Researcher: The target is the ribosomal silencing factor RsfS from Caldisericota: MLKGRELASFIAKIIKDKKGRDIQIVNIRNIAVFTDYFVVSTVEVAEHGEAVMEEIWKKLKFENNLIPFVEQDKTSDWIVLDYGDVMVHIMTEEKREFYRIEELWSNEDKSAAK

The starting antibody Fv is: VH: QVQLQESGPGLVKPSETLSLTCTVSGGDINDIYPLRGWIRQPPGKGLEWIGSIFLEIIKYYNPSLKSRVTISVDTSKNQFSLKMNSMTAADTAVYYCARSPAVEPGQIDAQDFNGFDYWGQGTLVTVSS VL: QSALTQPPSVSGAPGQRVAISCTGSSANIGSGNYVHWYQQLPRTAPKLLIYGNYNQPSGVPDRFSGSQSGTSASLVITGLQPEDEADYFCQSLDTGLKALVFGTGTKVTVL

The predicted pose of the binder on its target:
Amino acid sequence: MLKGRELASFIAKIIKDKKGRDIQIVNIRNIAVFTDYFVVSTVEVAEHGEAVMEEIWKKLKFENNLIPFVEQDKTSDWIVLDYGDVMVHIMTEEKREFYRIEELWSNEDKSAAK
Amino acid sequence: QVQLQESGPGLVKPSETLSLTCTVSGGDINDIYPLRGWIRQPPGKGLEWIGSIFLEIIKYYNPSLKSRVTISVDTSKNQFSLKMNSMTAADTAVYYCARSPAVEPGQIDAQDFNGFDYWGQGTLVTVSS
Amino acid sequence: QSALTQPPSVSGAPGQRVAISCTGSSANIGSGNYVHWYQQLPRTAPKLLIYGNYNQPSGVPDRFSGSQSGTSASLVITGLQPEDEADYFCQSLDTGLKALVFGTGTKVTVL
Repeated sequence: MLKGRELASFIAKIIKDKKGRDIQIVNIRNIAVFTDYFVVSTVEVAEHGEAVMEEIWKKLKFENNLIPFVEQDKTSDWIVLDYGDVMVHIMTEEKREFYRIEELWSNEDKSAAK
Repeated sequence: QVQLQESGPGLVKPSETLSLTCTVSGGDINDIYPLRGWIRQPPGKGLEWIGSIFLEIIKYYNPSLKSRVTISVDTSKNQFSLKMNSMTAADTAVYYCARSPAVEPGQIDAQDFNGFDYWGQGTLVTVSS
Repeated sequence: QSALTQPPSVSGAPGQRVAISCTGSSANIGSGNYVHWYQQLPRTAPKLLIYGNYNQPSGVPDRFSGSQSGTSASLVITGLQPEDEADYFCQSLDTGLKALVFGTGTKVTVL
């Protein structure tokens, strides 16, 4: 069963193939309650984000039998796919720069996250 | 000074849906507040966490309530809301909204992540036919 | 929800030291998750008293201190004052439930 770091890496590849940018896997396993890994990516516009989300959803459902819980803001500038131990963040440049979610954590926590 | 205020009905009929809104006044809209939450306290009893929103989009809930609770945020109005379906007499309680302190980028520490330093005054919700 | 267990009540005379235990498990305090403490005066909202096991927010008197060891935490009030008569709750994260959990609460009575 695809999970954890292997799941995060699989998703990162899908995002890259759909032209997502600045893709990072962040290990927050011992920091946050809600997940173990973030997969963070930047898209050009909301419609690009929707396309990336659709491709992830299809591949994980039909190839891996995994279905996420999806959250998104009103404009789809930030889409979250929650697979349990991996949360995927698909963000426009503006949202990515405001929250800097890969940089919020203390340096000790990030360095431990290999 | 930052203030949180709950608003919504004080009386709800059994099986109906509770809707509460927390309005935040004061503070800096450009600051990042990791956690917004809802907590309740039945009369004469302890505190029960209902659910929270992390960074305005990641939602997580008390497992015992998850099937009937929705929390949402409207950042443009500086508000966040609780919706709880299928109310029963056991849901009679004071409902509080609460928020974490602001953080700087790169400065989220686990000790800041899960604490609430600002609370609303609470609103009593009675479930009665 | 998995409880953090506290004694229902403790009491002391003015000037005395009282301690409130918060007993958790390996799923919460024992996982290294921080403990926060709240003071609730009668008919008021809780107020953050201690965060991250032992840190005081601005405005909290020095007589309040917190500590953590193993699967338990403790709040100590030295030099007990009449205004300290309140309910006190610990709070932590339970990693197994993916939930915030509050302690059962302790009423402090000043004699």

Modeller: Every structure and outcome here is predicted, and none is measured.

Researcher: Numbering each chain sequentially, with HC and LC marking antibody residues and target residues unprefixed, what do HC I57→F, HC P105→E and LC K98→E do together?

Modeller: HC I57, in CDR-H2, rests on E71, Q72, W78 and V80, while HC P105 grazes R100 and LC K98 grazes V33 and F34. The mutant is inferior by the score to the starting design, our reference. The phenylalanine also reaches D73, but the pose shifts, HC K59 loses its salt bridge to E71, and HC E56 nears the like-charged D73. Those changes may be the cost, though no single mutation can be blamed.

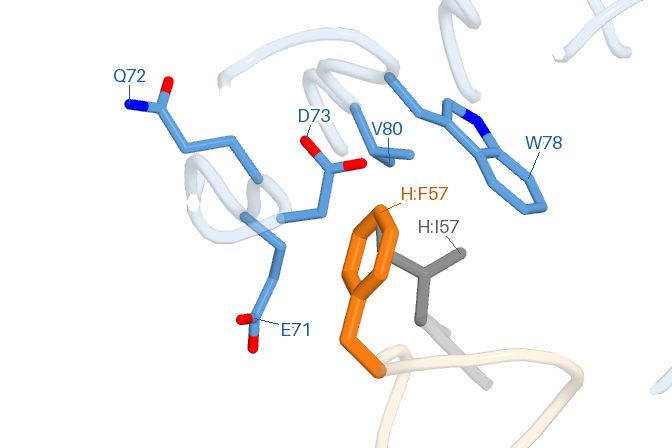
HC I57→F beside E71, Q72, D73, W78 and V80, with the old side chain gray, the new one orange and target residues blue. Here and below, any dashes link polar atoms that lie close in one sampled model; the text follows the consensus of the predictions, so the two can differ.

Researcher: What about HC I58→T, HC K59→Y and HC Y60→W?

Modeller: HC I58 contacts F34, M87 and H89, HC K59 pairs with E71, and HC Y60 covers V33 and F34. Predicted affinity falls sharply. No reliable pose emerges, perhaps because nonpolar packing and a charge pair are disturbed at once.

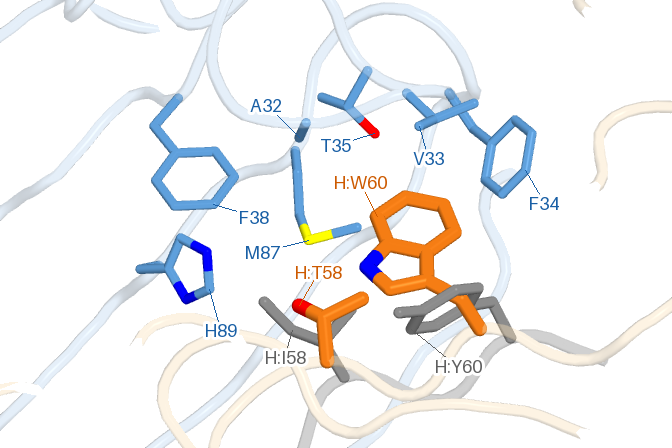
HC I58→T and HC Y60→W with A32, V33, F34, T35, F38, M87 and H89.

Researcher: And HC F54→P with HC Y60→V and HC G106→Y?

Modeller: HC F54 lies against F34 and W105, HC Y60 against V33 and F34, and HC G106 just brushes E103. This mutant is far inferior by the score. Its placement is uncertain, but removing both aromatic rings from around F34 is a plausible cause.

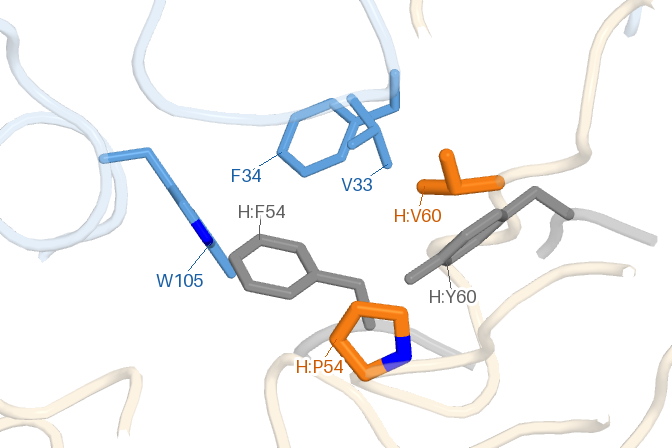
HC Y60→V and HC F54→P near V33, F34 and W105.

Researcher: How does HC I32→K fare?

Modeller: This CDR-H1 isoleucine leans on F98 and Y99. The mutation is expected to enhance affinity, and the mutant becomes the reference. Lysine keeps both contacts, presumably through its hydrocarbon stem. The pose shifts so that HC Y33 meets L104, HC G106 forms a backbone hydrogen bond with L104, and HC E56 pairs with K95, so the benefit may be indirect.

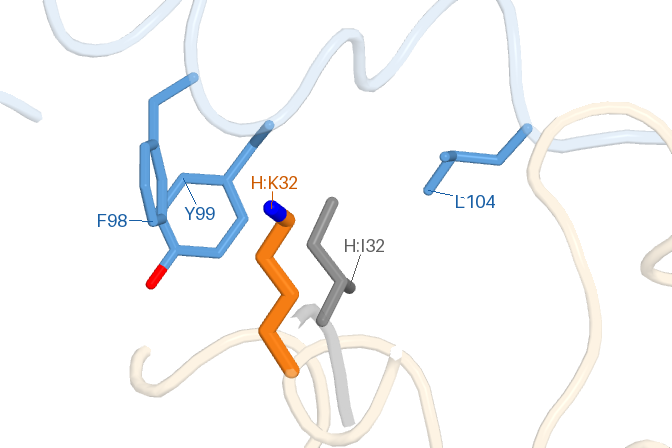
HC I32→K with F98, Y99 and L104.

Researcher: What happens with HC L55→V?

Modeller: The leucine touches W78, Y99 and I101. The score is essentially unchanged, so the reference stays. Valine loses I101 but keeps both aromatic partners, which seems sufficient.

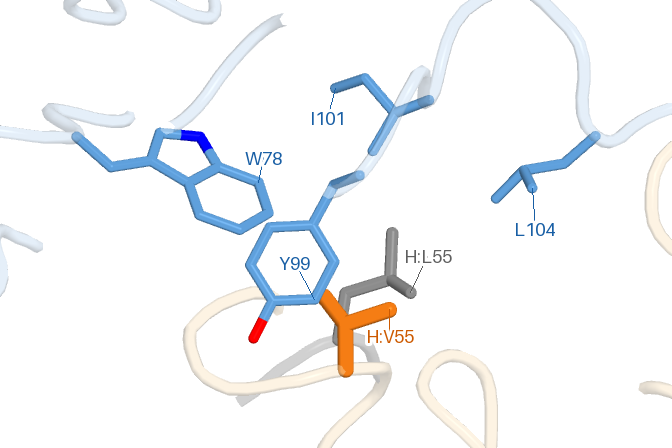
HC L55→V among W78, Y99, I101 and L104.

Researcher: Take HC Y60→F, LC T95→S and LC K98→R.

Modeller: HC Y60 covers V33 and F34. In CDR-L3, LC T95 has no lasting contact and LC K98 rests on F34. The combination is superior by the score, and all three carry forward. The phenylalanine adds M87, the serine stays free, and the arginine bonds to the F34 backbone and forms a salt bridge with D82. A more nonpolar ring and a new charge pair could both help, but their shares cannot be separated.

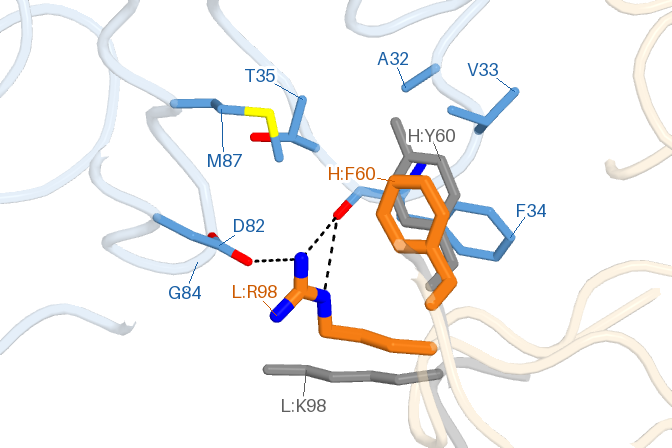
HC Y60→F and LC K98→R with A32, V33, F34, T35, D82, G84 and M87.

Researcher: What does HC K59→E do?

Modeller: The lysine forms a salt bridge with E71. Reversing its charge is expected to reduce affinity. Two carboxylates now sit close together, probably turning attraction into repulsion.

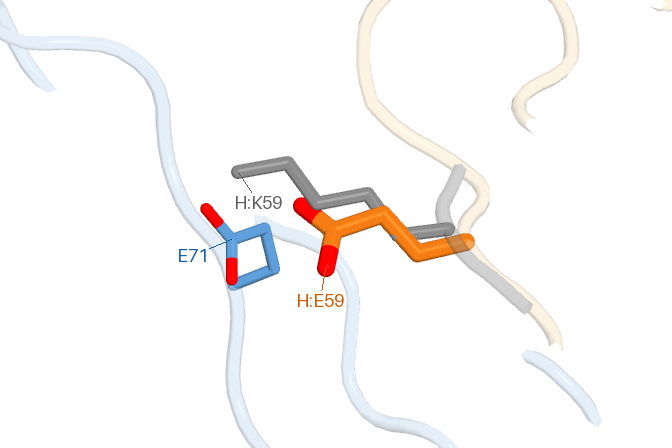
HC K59→E next to E71.

Researcher: And LC L100→G?

Modeller: This CDR-L3 leucine contacts F34. Predicted affinity stays about level, and the reference keeps leucine. Glycine makes no steady contact, suggesting that the side chain contributes little.

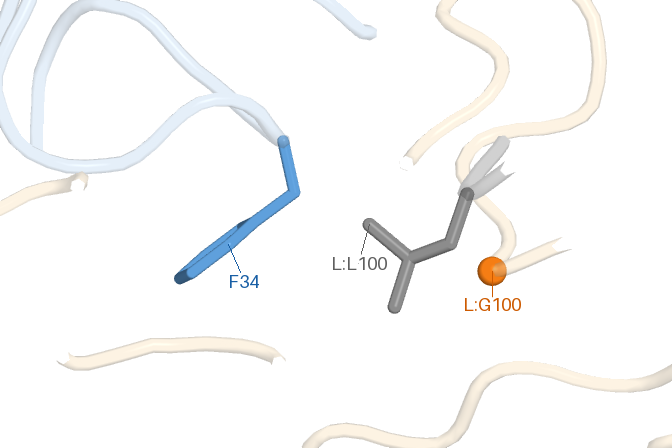
LC L100→G near F34.

Researcher: What about LC L93→V?

Modeller: In the reference, this leucine also sits against F34. By the score the mutant is superior, and it becomes the reference. Valine settles on V33, while HC F113 meets A32 and HC N114 bonds to the I31 backbone. The shorter side chain may let CDR-H3 close on this target loop.

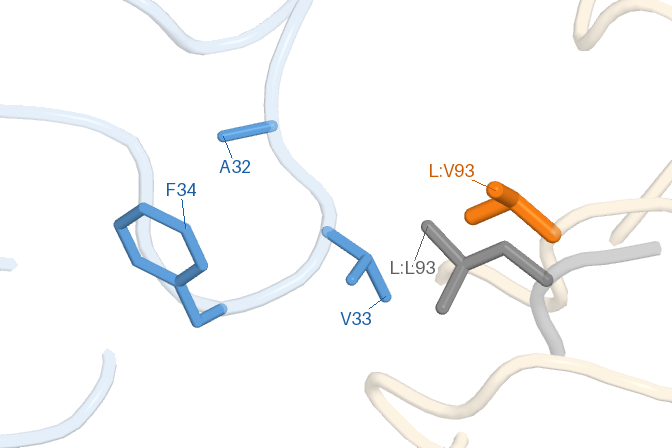
LC L93→V with A32, V33 and F34.

Researcher: How about HC A110→Y?

Modeller: This CDR-H3 alanine only skims N30 and I31. The mutation is expected to reduce affinity greatly. Tyrosine presses on I31, and HC P105 loses R100. The ring may displace CDR-H3, though the contacts hardly explain so large a drop.

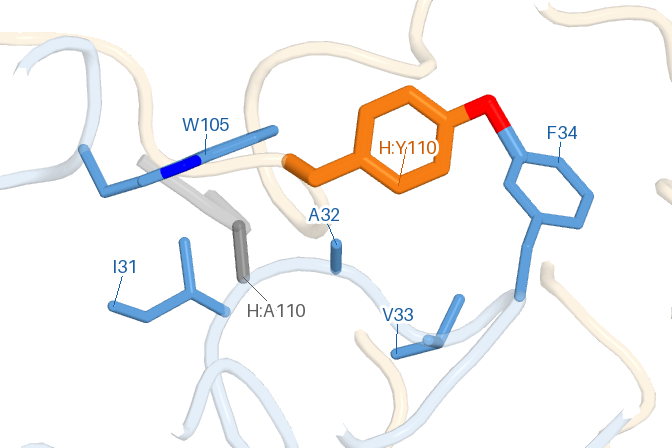
HC A110→Y with I31, A32, V33, F34 and W105, the old binder overlaid on the new pose.

Researcher: What does LC L100→Y give?

Modeller: The leucine now rests on V33. The result is far inferior by the score. Tyrosine bonds to the A32 backbone and contacts F34, but the pose moves, parting HC K32 from F98, HC Y33 from L104 and HC F54 from F34. Since glycine is tolerated, excess bulk is the likely problem.

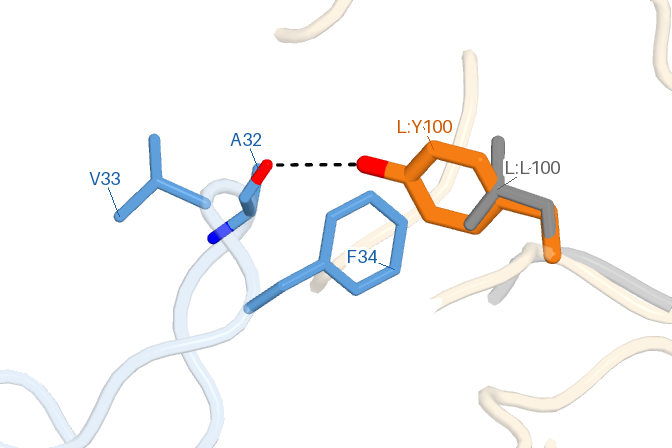
LC L100→Y beside A32, V33 and F34.

Researcher: Consider HC F54→L, HC F60→I and HC N114→D.

Modeller: HC F54 touches F34, L104 and W105, HC F60 covers V33 and F34, and HC N114 bonds to the I31 backbone. Together they are expected to reduce affinity substantially. Leucine loses L104, isoleucine loses V33, and aspartate, lacking the amide donor, loses the hydrogen bond. Each loss could contribute.

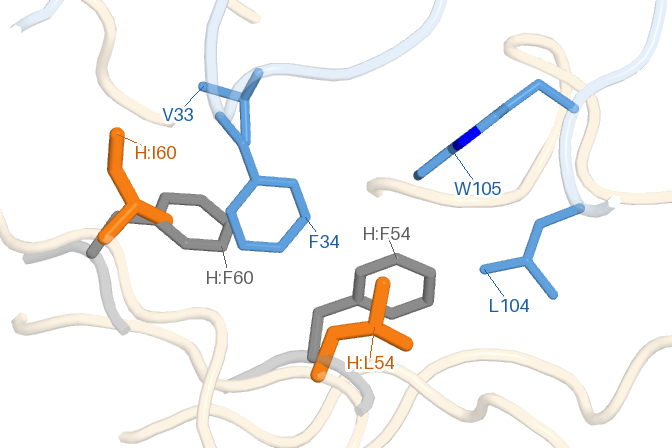
HC F54→L and HC F60→I with V33, F34, L104 and W105.

Researcher: And HC F54→L alone?

Modeller: The same ring spans F34, L104 and W105. This mutant is inferior by the score, though less so than the triple. Leucine retains only W105, apparently too small to bridge the patch. The other two mutations probably add to the triple's loss.

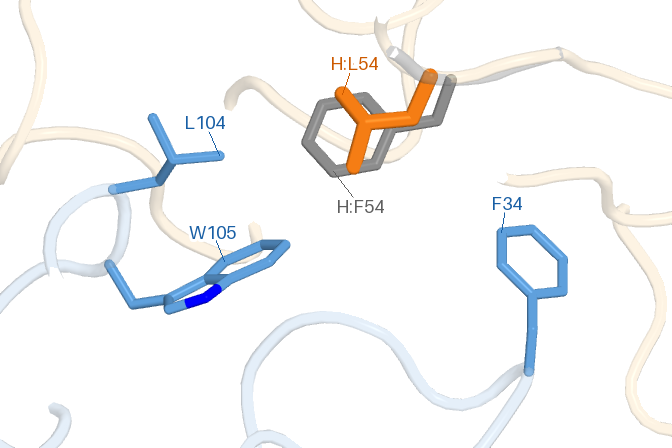
HC F54→L with F34, L104 and W105.

Researcher: What about HC I57→D?

Modeller: The isoleucine still lies across E71, Q72, W78 and V80. Expected affinity drops steeply. Aspartate keeps only W78, and the pose shifts. A short, charged group probably suits neither the nonpolar surface nor the nearby E71 and D73.

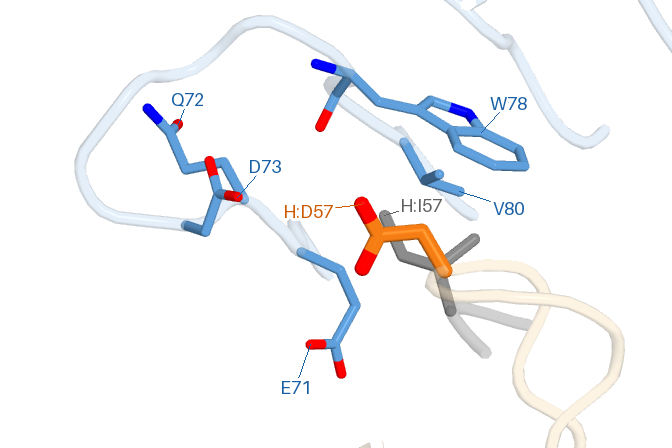
HC I57→D among E71, Q72, D73, W78 and V80.

Researcher: And HC Y33→R, HC I57→V and HC A110→P?

Modeller: HC Y33 contacts L104, HC I57 has those same partners, and HC A110 skims N30 and I31. By the score, the mutant is far inferior. Arginine leaves L104 and merely grazes F98 and Y99, valine trades E71 for D73, and proline meets I31. HC K32 also loses F98 and Y99, so loosened CDR-H1 packing may contribute, but no mutation is isolated.

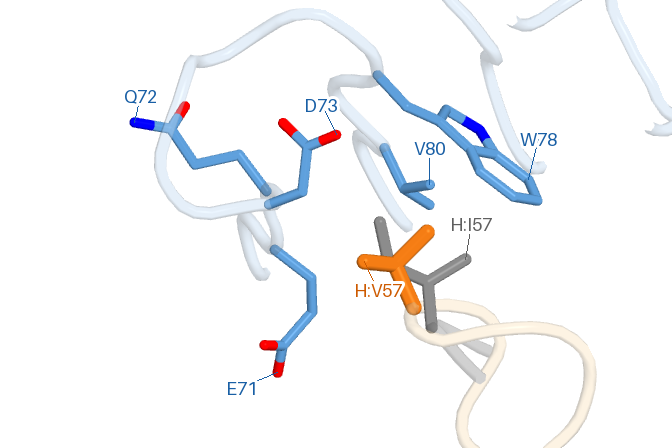
HC I57→V with E71, Q72, D73, W78 and V80.

Researcher: Which design is best overall?

Modeller: The one carrying HC I32→K, HC Y60→F, LC L93→V, LC T95→S and LC K98→R. It is far superior to the start by the score, and its interface is confidently predicted: VH: QVQLQESGPGLVKPSETLSLTCTVSGGDINDKYPLRGWIRQPPGKGLEWIGSIFLEIIKFYNPSLKSRVTISVDTSKNQFSLKMNSMTAADTAVYYCARSPAVEPGQIDAQDFNGFDYWGQGTLVTVSS VL: QSALTQPPSVSGAPGQRVAISCTGSSANIGSGNYVHWYQQLPRTAPKLLIYGNYNQPSGVPDRFSGSQSGTSASLVITGLQPEDEADYFCQSVDSGLRALVFGTGTKVTVL

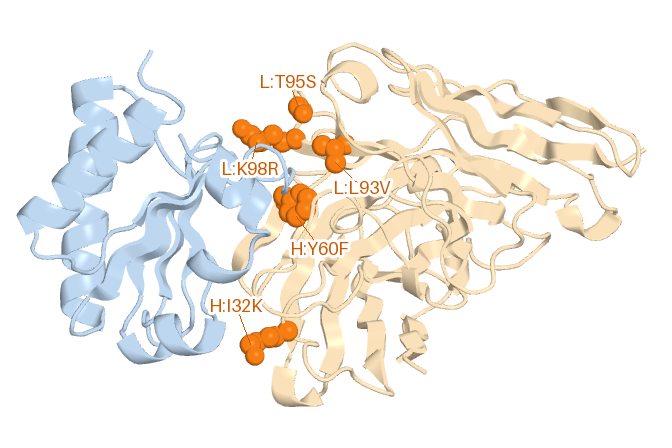
The final complex, with the target pale blue, the binder pale orange and side chains that differ from the start as orange spheres.

Researcher: What does this target want from a binder?

Modeller: The predictions favor a largely nonpolar CDR-H2, with aromatic rings at HC 54 and HC 60 around F34, isoleucine at HC 57 on W78 and V80, and leucine or valine at HC 55. HC I58 adds packing against F34, F38, M87 and H89. Positive charge suits the acidic sites: HC K59 pairs with E71, and LC R98 with D36 and D85 in the final model.

Lysine is favored at HC 32 beside F98 and Y99, as is valine at LC 93 against V33. CDR-H3 supplies hydrogen bonds to the backbone of I31, E103, L104 and S106. The predictions argue against acids at HC 57 or HC 59, a smaller side chain at HC 54, and bulky rings at HC 110 or LC 100, even when they add contacts.